Nanobody designs against an ArsR/SmtB family transcription factor

The target was a metalloregulator of the ArsR/SmtB family from Gemmatimonadota, possibly a single domain of it: MKKISRVFKALSDDTRLTIMGLVFRHGHLCVCETERILGISQSKASRHLRYLRDSGVLEDEREGLIINYRLPRDQNDELSTILAMLRELLAGRPIPDSGSVLVQMRAEREAA

The starting nanobody, numbered sequentially along its chain, was: EVQLVESGGGLVQAGGSLRLSCVASGIIDPNSWMAWYRQPPGNERDWVATIERKYASYADSVKGRFTVSRDNAKNTLYLQMNSLEPEDTATYYCWDEDRNIWGQGTLVTVSS

Modelled complex:
Amino acid sequence: MKKISRVFKALSDDTRLTIMGLVFRHGHLCVCETERILGISQSKASRHLRYLRDSGVLEDEREGLIINYRLPRDQNDELSTILAMLRELLAGRPIPDSGSVLVQMRAEREAA
Amino acid sequence: EVQLVESGGGLVQAGGSLRLSCVASGIIDPNSWMAWYRQPPGNERDWVATIERKYASYADSVKGRFTVSRDNAKNTLYLQMNSLEPEDTATYYCWDEDRNIWGQGTLVTVSS
């Protein structure tokens, strides 16, 4: 039960809501992608992503030297319901156009 | 090993419609994020639409005109493009985000 309030606290921030919108669009984000797209410092991006992870909204996954943040692969009914609601609420809202930046950054990692 | 093959591109007059298909040569996780990106001539590849299960997201420039859908039994991703404009002229790419694999692209040309 206390995990529901932690989730809502984590989502109660414009930057973290924007991060969620980007995750819904692109599947995952790392700190550097978040920094580049949002125009915020590495430390701010890292704090926001970790807050979402610590709340259970996101989980981290290592890909080589990169840590990616994505939706949990296993979601209980409560989290799944909250995320479905959030998808609906964010669908009509503007978030930064990010596709070309992400394609570039991810292609560099694929070449390694 | 899994390959993505796009088809359905071609020349169409403004206001027309096209349906693109992206067929995977192997099994794709039905929960994976699959997406369409496009690269206009002389420009960077940019995001168009994403689908994960039943949830779809669209770039602002295509909302209301394009519909992404998915047939997991056929390992196929679709993009229905209506009310096409000359600015939609691009090579359209299918992407499976979990594997970070791209198709070869299919060219869509919209004439005025």
């Amino acid at each position: 039960m206390k995990k529901i309030s932690r989730v809502f606290k984590a989502l109660s921030d414009d930057t973290r809501l924007t991060i969620m919108g980007l995750v819904f669009r692109h599947g995952h984000l790392c700190v550097c992608e978040t920094e580049r797209i949002l125009g915020i410092s590495q430390s701010k991006a890292s704090r926001h992503l970790r807050y979402l992870r610590d709340s259970g909204v996101l989980e981290d996954e290592r890909e080589g030297l990169i840590i990616n943040y994505r939706l949990p692969r296993d979601q209980n009914d409560e989290l799944s319901t909250i995320l479905a609601m959030l998808r609906e609420l964010l669908a009509g809202r503007p978030i930064p156009d990010s596709g070309s930046v992400l394609v570039q950054m991810r292609a560099e990692r694929e070449a390694a | 090993e899994v390959q993505l093959v796009e088809s359905g591109g071609g020349l169409v007059q403004a206001g027309g419609s096209l349906r693109l298909s992206c067929v995977a040569s192997g099994i794709i996780d039905p929960n994976s994020w699959m997406a369409w990106y496009r690269q206009p001539p002389g420009n960077e590849r940019d995001w168009v639409a994403t689908i994960e299960r039943k949830y779809a997201s669209y770039a602002d420039s295509v909302k209301g005109r394009f519909t992404v859908s998915r047939d997991n039994a056929k390992n196929t991703l679709y993009l229905q493009m209506n009310s096409l404009e000359p600015e939609d002229t691009a090579t359209y790419y299918c992407w499976d985000e979990d594997r970070n694999i791209w198709g070869q692209g299919t060219l869509v040309t919209v004439s005025s």

All structures and changes in binding described here were computed, not measured.

Design 1. The substitutions W33→Q/T50→Q were modeled together and appeared to impair binding severely. In the parent sequence, W33 in CDR1 lay against target G27 and L71 and hydrogen-bonded to the F24 backbone, while T50 in CDR2 bonded to the target's R25 backbone. The variant could not be placed reliably, and neither glutamine could be blamed individually.

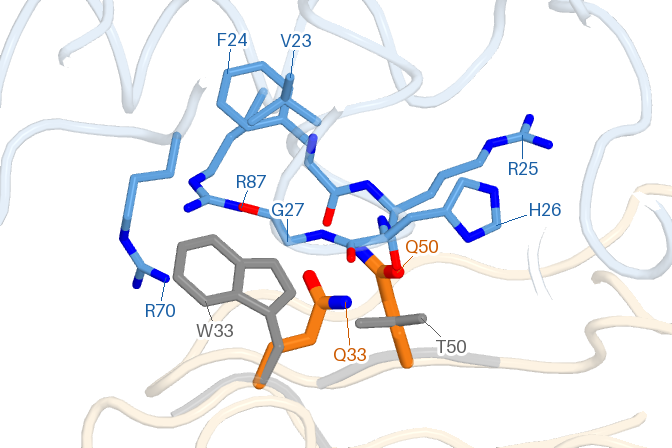
W33→Q/T50→Q overlaid on the parent pose near target F24, R25 and G27, with old side chains gray, new ones orange and target residues blue. Throughout, dashed lines are the polar contacts of just the one model drawn; the text counts only contacts that most of the models share.

Design 2. With E52→W, the nanobody was predicted to grip the target far worse. This CDR2 glutamate had formed a salt bridge with target R87. No dependable pose emerged, so either the lost charge or the added bulk may have been the problem in this parent sequence.

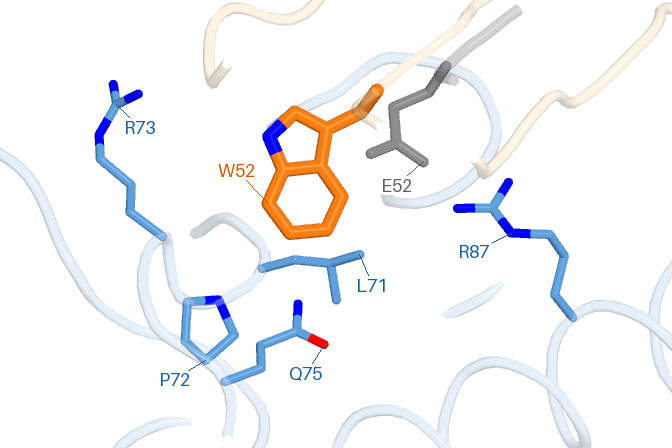
E52→W beside target L71, Q75 and R87.

Design 3. The N100→H variant was predicted to be neither stronger nor weaker than the parent sequence. The CDR3 asparagine had only grazed target E110, whereas histidine reached target E63 and hydrogen-bonded to it. The added contact brought no evident benefit, and N100 stayed.

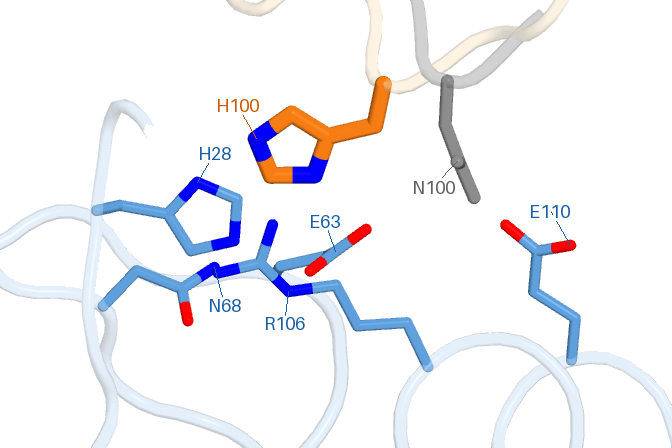
N100→H with target E63 and E110.

Design 4. Modeling Y58→L appeared to leave binding unaffected. Neither side chain at this CDR2 position made lasting contact with the target, which probably explained the indifference. Y58 was retained.

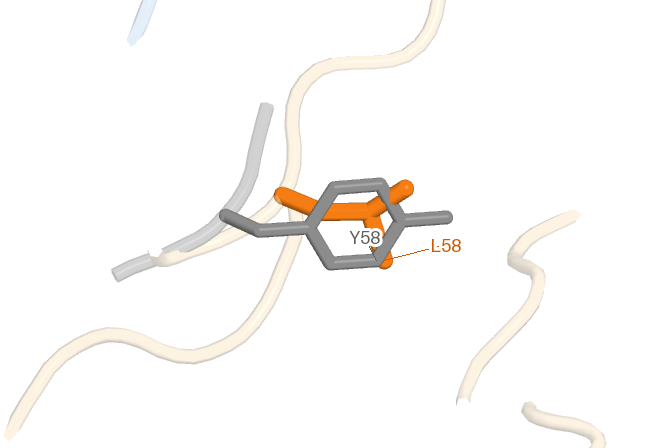
Y58→L, with no target residue close enough to draw.

Design 5. With E52→N, the computed grip was far poorer, and the complex was unresolved. Asparagine is shorter than glutamate and neutral, so it could not preserve the salt bridge to target R87. I inferred that giving up this interaction required some compensation that the small amide did not supply.

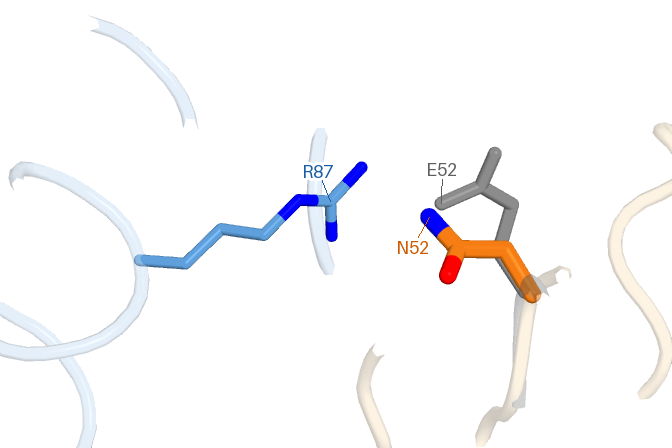
E52→N overlaid on the parent pose beside target R87.

Design 6. The W33→R variant was a much weaker predicted binder than the parent sequence and had no trustworthy pose. A flexible, charged side chain probably suited the nonpolar surface at target G27 and L71 poorly, particularly with target R25 and R70 nearby.

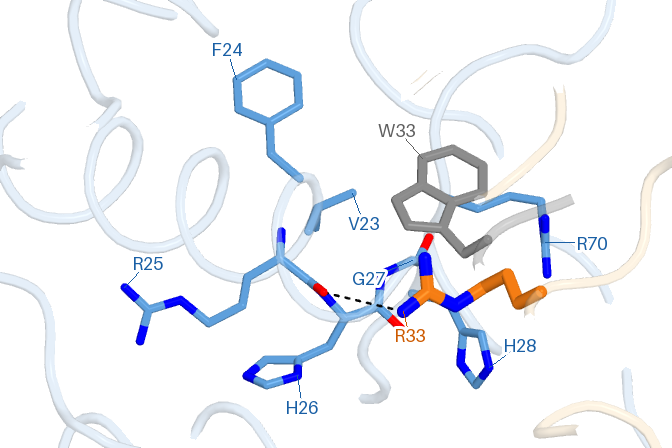
W33→R among target F24, R25, G27 and R70.

Design 7. In the model, D29→S appeared to make no real difference to binding. Neither residue at this CDR1 position engaged the target consistently. In the framework, D46 gained a hydrogen bond to the target's G99 backbone while E44 lost one to target S100. The substitution was not kept.

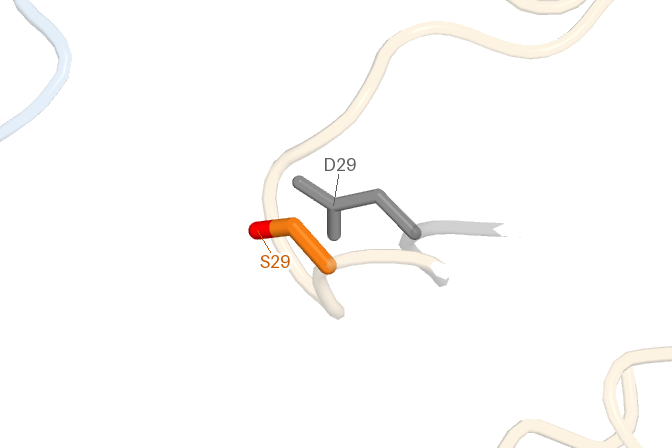
D29→S, with no target residue in drawing range.

Design 8. With T50→I, the nanobody was expected to hold the target far less well. Threonine had rested against target R25 and hydrogen-bonded to its backbone. Isoleucine keeps the branching but is larger and has no hydroxyl. Although the pose was uncertain, this suggested a need for a small hydrogen-bond donor.

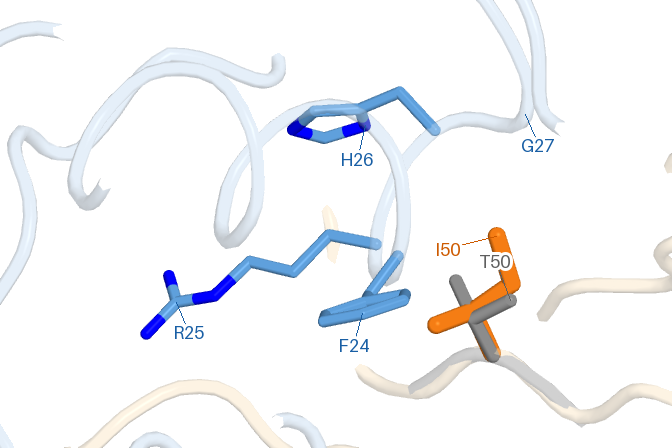
T50→I overlaid on the parent pose near target R25 and H26.

Design 9. The Y55→H variant was computed to bind about as well as the parent sequence. The CDR2 tyrosine had lain across target A84 and R87, and histidine kept only the R87 contact. A smaller aromatic ring seemed sufficient, but Y55 stayed.

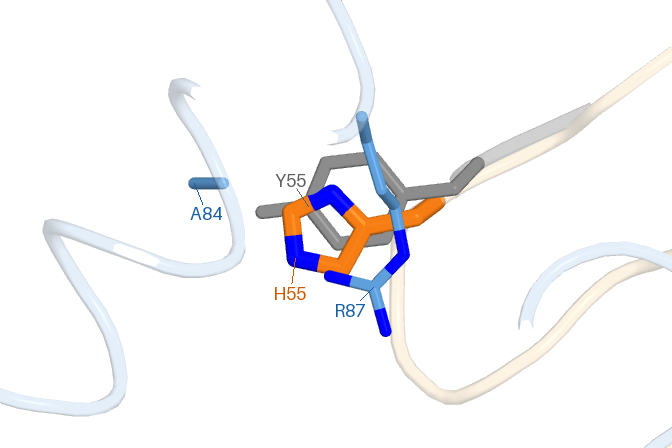
Y55→H against target A84 and R87.

Design 10. When W33→I was modeled, it appeared to enhance binding greatly, and it entered the parent sequence. Isoleucine touched only target G27, giving up tryptophan's contact with L71 and its bond to the F24 backbone. However, nanobody E52 now reached target L71, and E97 in CDR3 settled against target G27. A compact hydrophobic residue probably let its neighbors approach more closely.

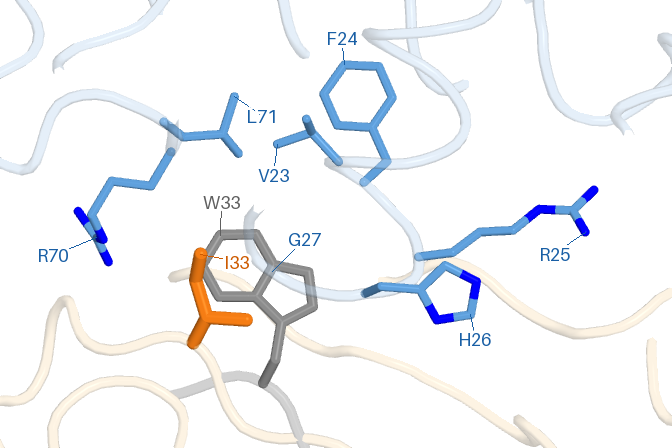
W33→I near target F24, G27 and L71.

Design 11. With E52→W/E97→N, the predicted grip improved, and both were carried forward. Position 52 traded its salt bridge to target R87 and hydrogen bond to Q75 for broad contact with F24, L71, L83, A84 and R87, a largely nonpolar patch suited to an indole. N97 kept a hydrogen bond to target H28 and added one to the G27 backbone, shedding both a salt bridge to R70 and an unfavorable approach to E61.

Nanobody I33 also reached target F24 and L71, although framework residues Y37, D46 and W47 each lost a hydrogen bond. The credit could not be divided between the substitutions, but the contrast with design 2 suggested that W52 depended on its neighbors.

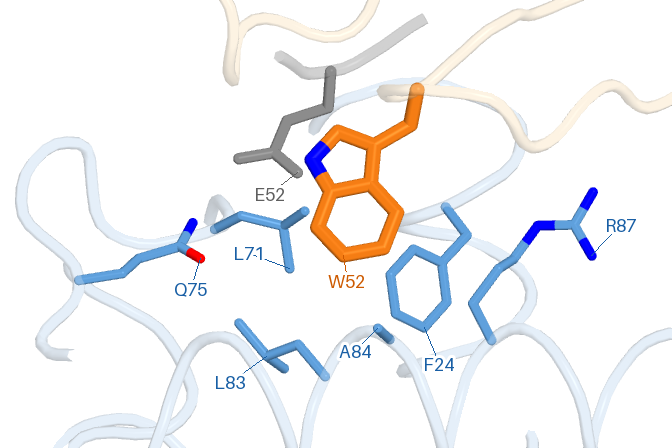
E52→W against target F24, L71, L83, A84 and R87.

Design 12. The I33→W reversion was predicted to be far weaker than the parent sequence and could not be positioned with confidence. I33 and W52 had shared target F24 and L71, so two tryptophans probably crowded each other there. That would also account for design 2.

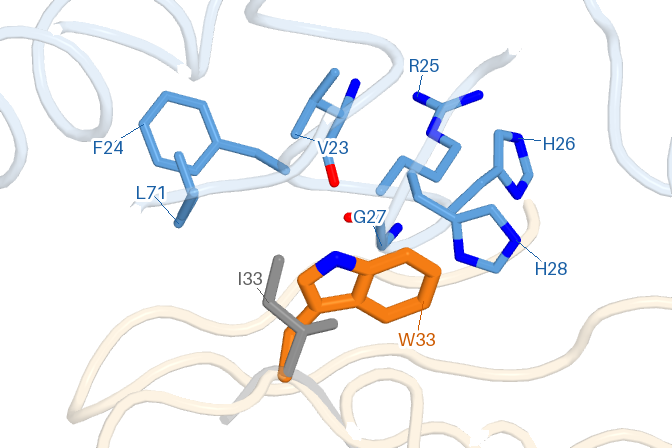
I33→W overlaid on the parent pose near target F24, G27 and L71.

Design 13. Modeled as a pair, R53→K/D98→S appeared to weaken binding drastically. R53 in CDR2 had hydrogen-bonded to target Q75 and S80, while D98 in CDR3 had formed a salt bridge with target R70. Lysine lacks arginine's branched set of donors, and serine lacks the charge. With no reliable pose, either loss could have been responsible.

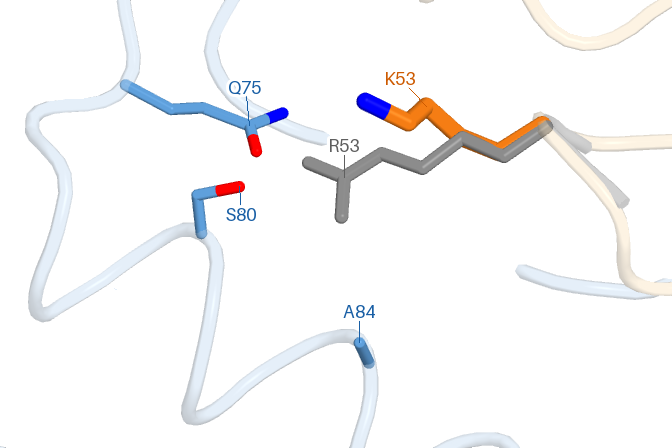
R53→K overlaid on the parent pose near target Q75, S80 and A84.

Design 14. With R53→Q, the nanobody was predicted to grip less well. Glutamine only brushed target Q75, S80 and A84, losing arginine's hydrogen bonds to Q75 and to the side chain and backbone of S80. Arginine's reach and guanidinium group therefore seemed to matter.

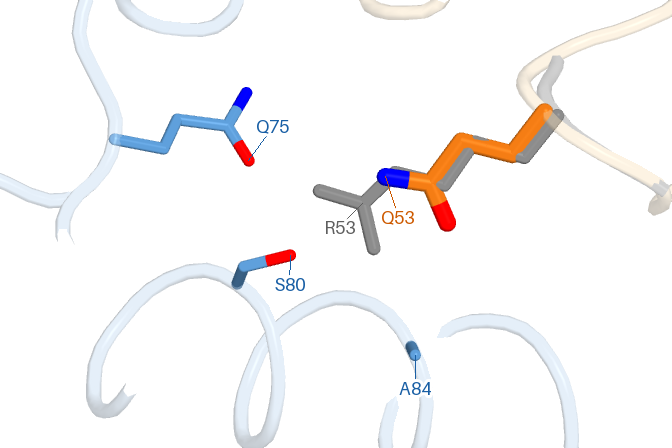
R53→Q near target Q75, S80 and A84.

Design 15. The S57→D variant was the stronger predicted binder and became the parent sequence. The CDR2 serine had hydrogen-bonded to target R87, whereas aspartate formed a salt bridge with target R25. Nanobody Y55 also gained a hydrogen bond to target E88, and D46 regained one to the target's S100 backbone. A carboxylate probably suited this site near two arginines.

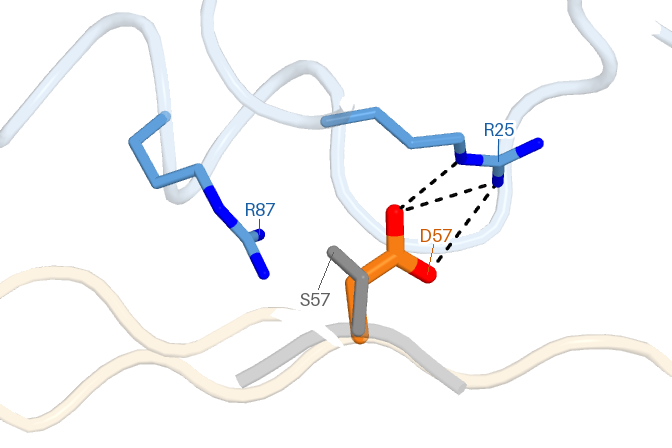
S57→D with target R25 and R87.

Design 16. In the model, Y55→K/D57→Y appeared to impair binding badly, leaving no convincing complex. The pair removed both the ring that lay along target A84, R87 and E88 and the charge that paired with target R25. Their separate costs were unknown.

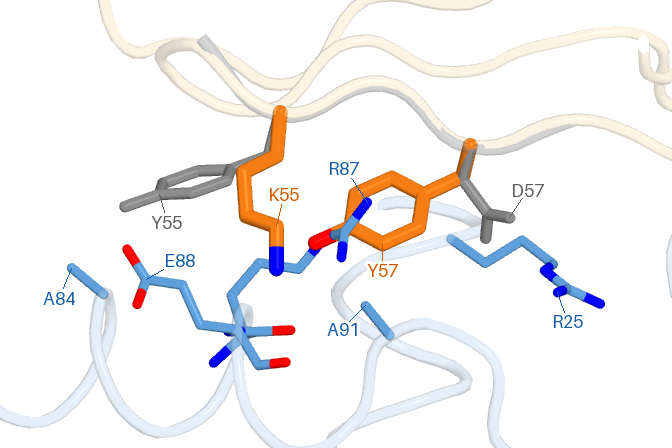
Y55→K/D57→Y overlaid on the parent pose near target R25, R87 and E88.

Design 17. With T50→E/A56→S, the expected grip was much worse and the pose unreliable. A56 in CDR2 had bonded to target R87 through its backbone, which serine could in principle still do. I suspected the glutamate, which removed the hydroxyl beside the target's R25 backbone, but this design did not isolate it.

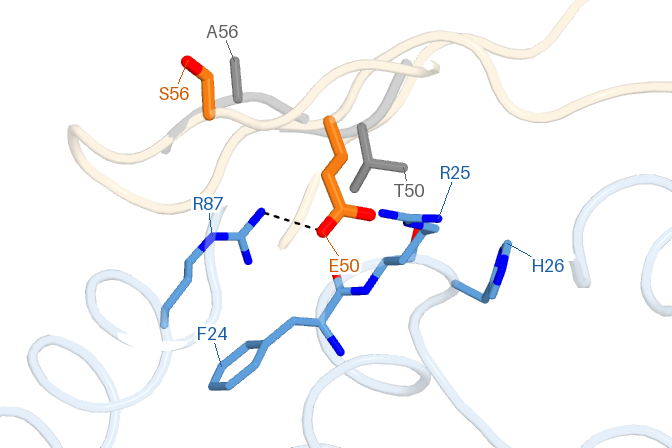
T50→E/A56→S near target R25, H26 and R87.

Design 18. The A56→D variant was predicted to be on a par with the parent sequence. The backbone hydrogen bond to target R87 persisted, and the carboxylate added no salt bridge. The side chain seemed to matter little, and A56 was retained.

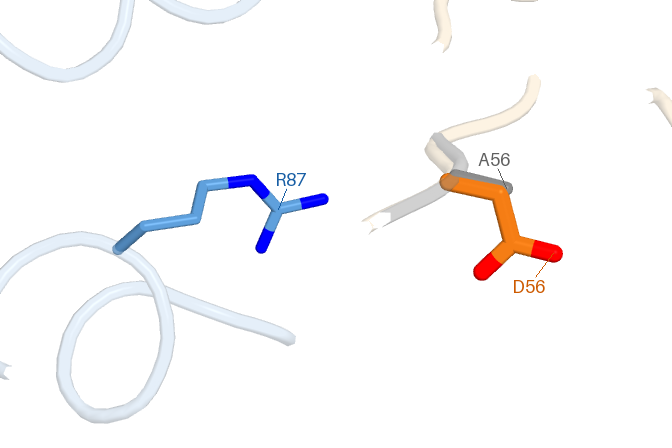
A56→D beside target R87.

Design 19. Finally, Y55→D/W95→E was modeled and appeared to reduce binding sharply, with no well-defined pose. W95 in CDR3 had covered target H26, G27 and H28, and Y55 had hydrogen-bonded to target E88. Two carboxylates were probably poor replacements for these rings, especially beside acidic E88, though neither was tested alone.

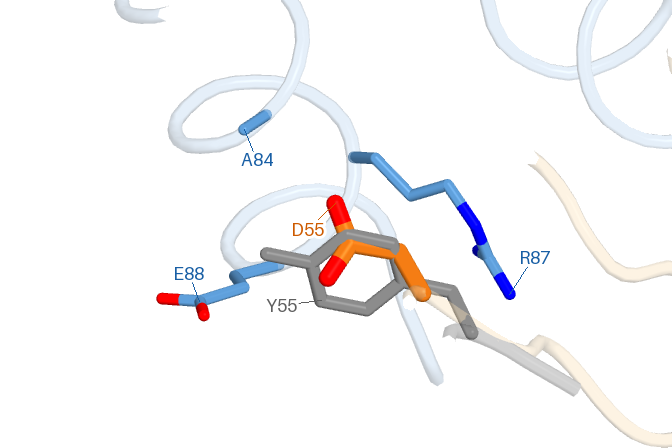
Y55→D near target A84, R87 and E88.

The best overall was design 15, carrying W33→I/E52→W/S57→D/E97→N. It had a confidently modeled interface and was predicted to bind far better than the starting nanobody: EVQLVESGGGLVQAGGSLRLSCVASGIIDPNSIMAWYRQPPGNERDWVATIWRKYADYADSVKGRFTVSRDNAKNTLYLQMNSLEPEDTATYYCWDNDRNIWGQGTLVTVSS

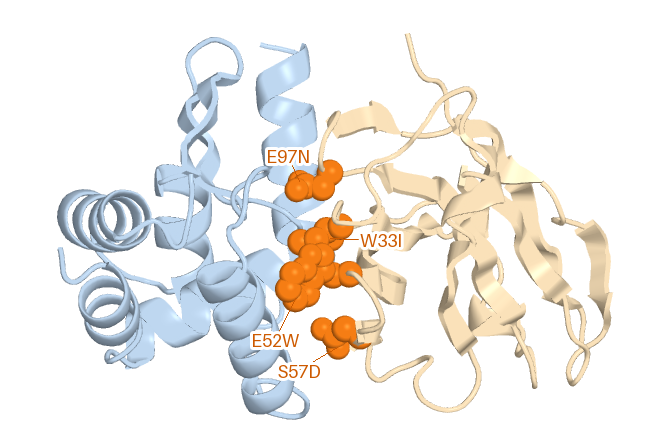
The final complex, with the target pale blue, the nanobody pale orange and side chains that differ from the start as orange spheres.

For this target, the predictions favored a compact hydrophobic residue at nanobody position 33 alongside tryptophan at 52, together covering target F24, G27, L71, L83 and A84. Around them, they favored threonine at 50 for the target's R25 backbone, arginine at 53 for target Q75 and S80, and aspartate at 57 for the target's R25 side chain. Position 55 accepted either tyrosine or histidine against target R87.

In CDR3, the best model used W95 and N97 along target H26 to H28 and D98 against target R70, though none was tested alone. Framework Y37, R45, D46 and W47 extended the interface over target R25, H26, S100 and V103. Nanobody positions 29, 56, 58 and 100 tolerated the single replacements tried.

The predictions argued against tryptophans at both 33 and 52, arginine at 33, larger residues at 50 and a shorter, neutral residue at 53. They also disfavored giving up the salt bridge at 52 without gaining nonpolar contact in return.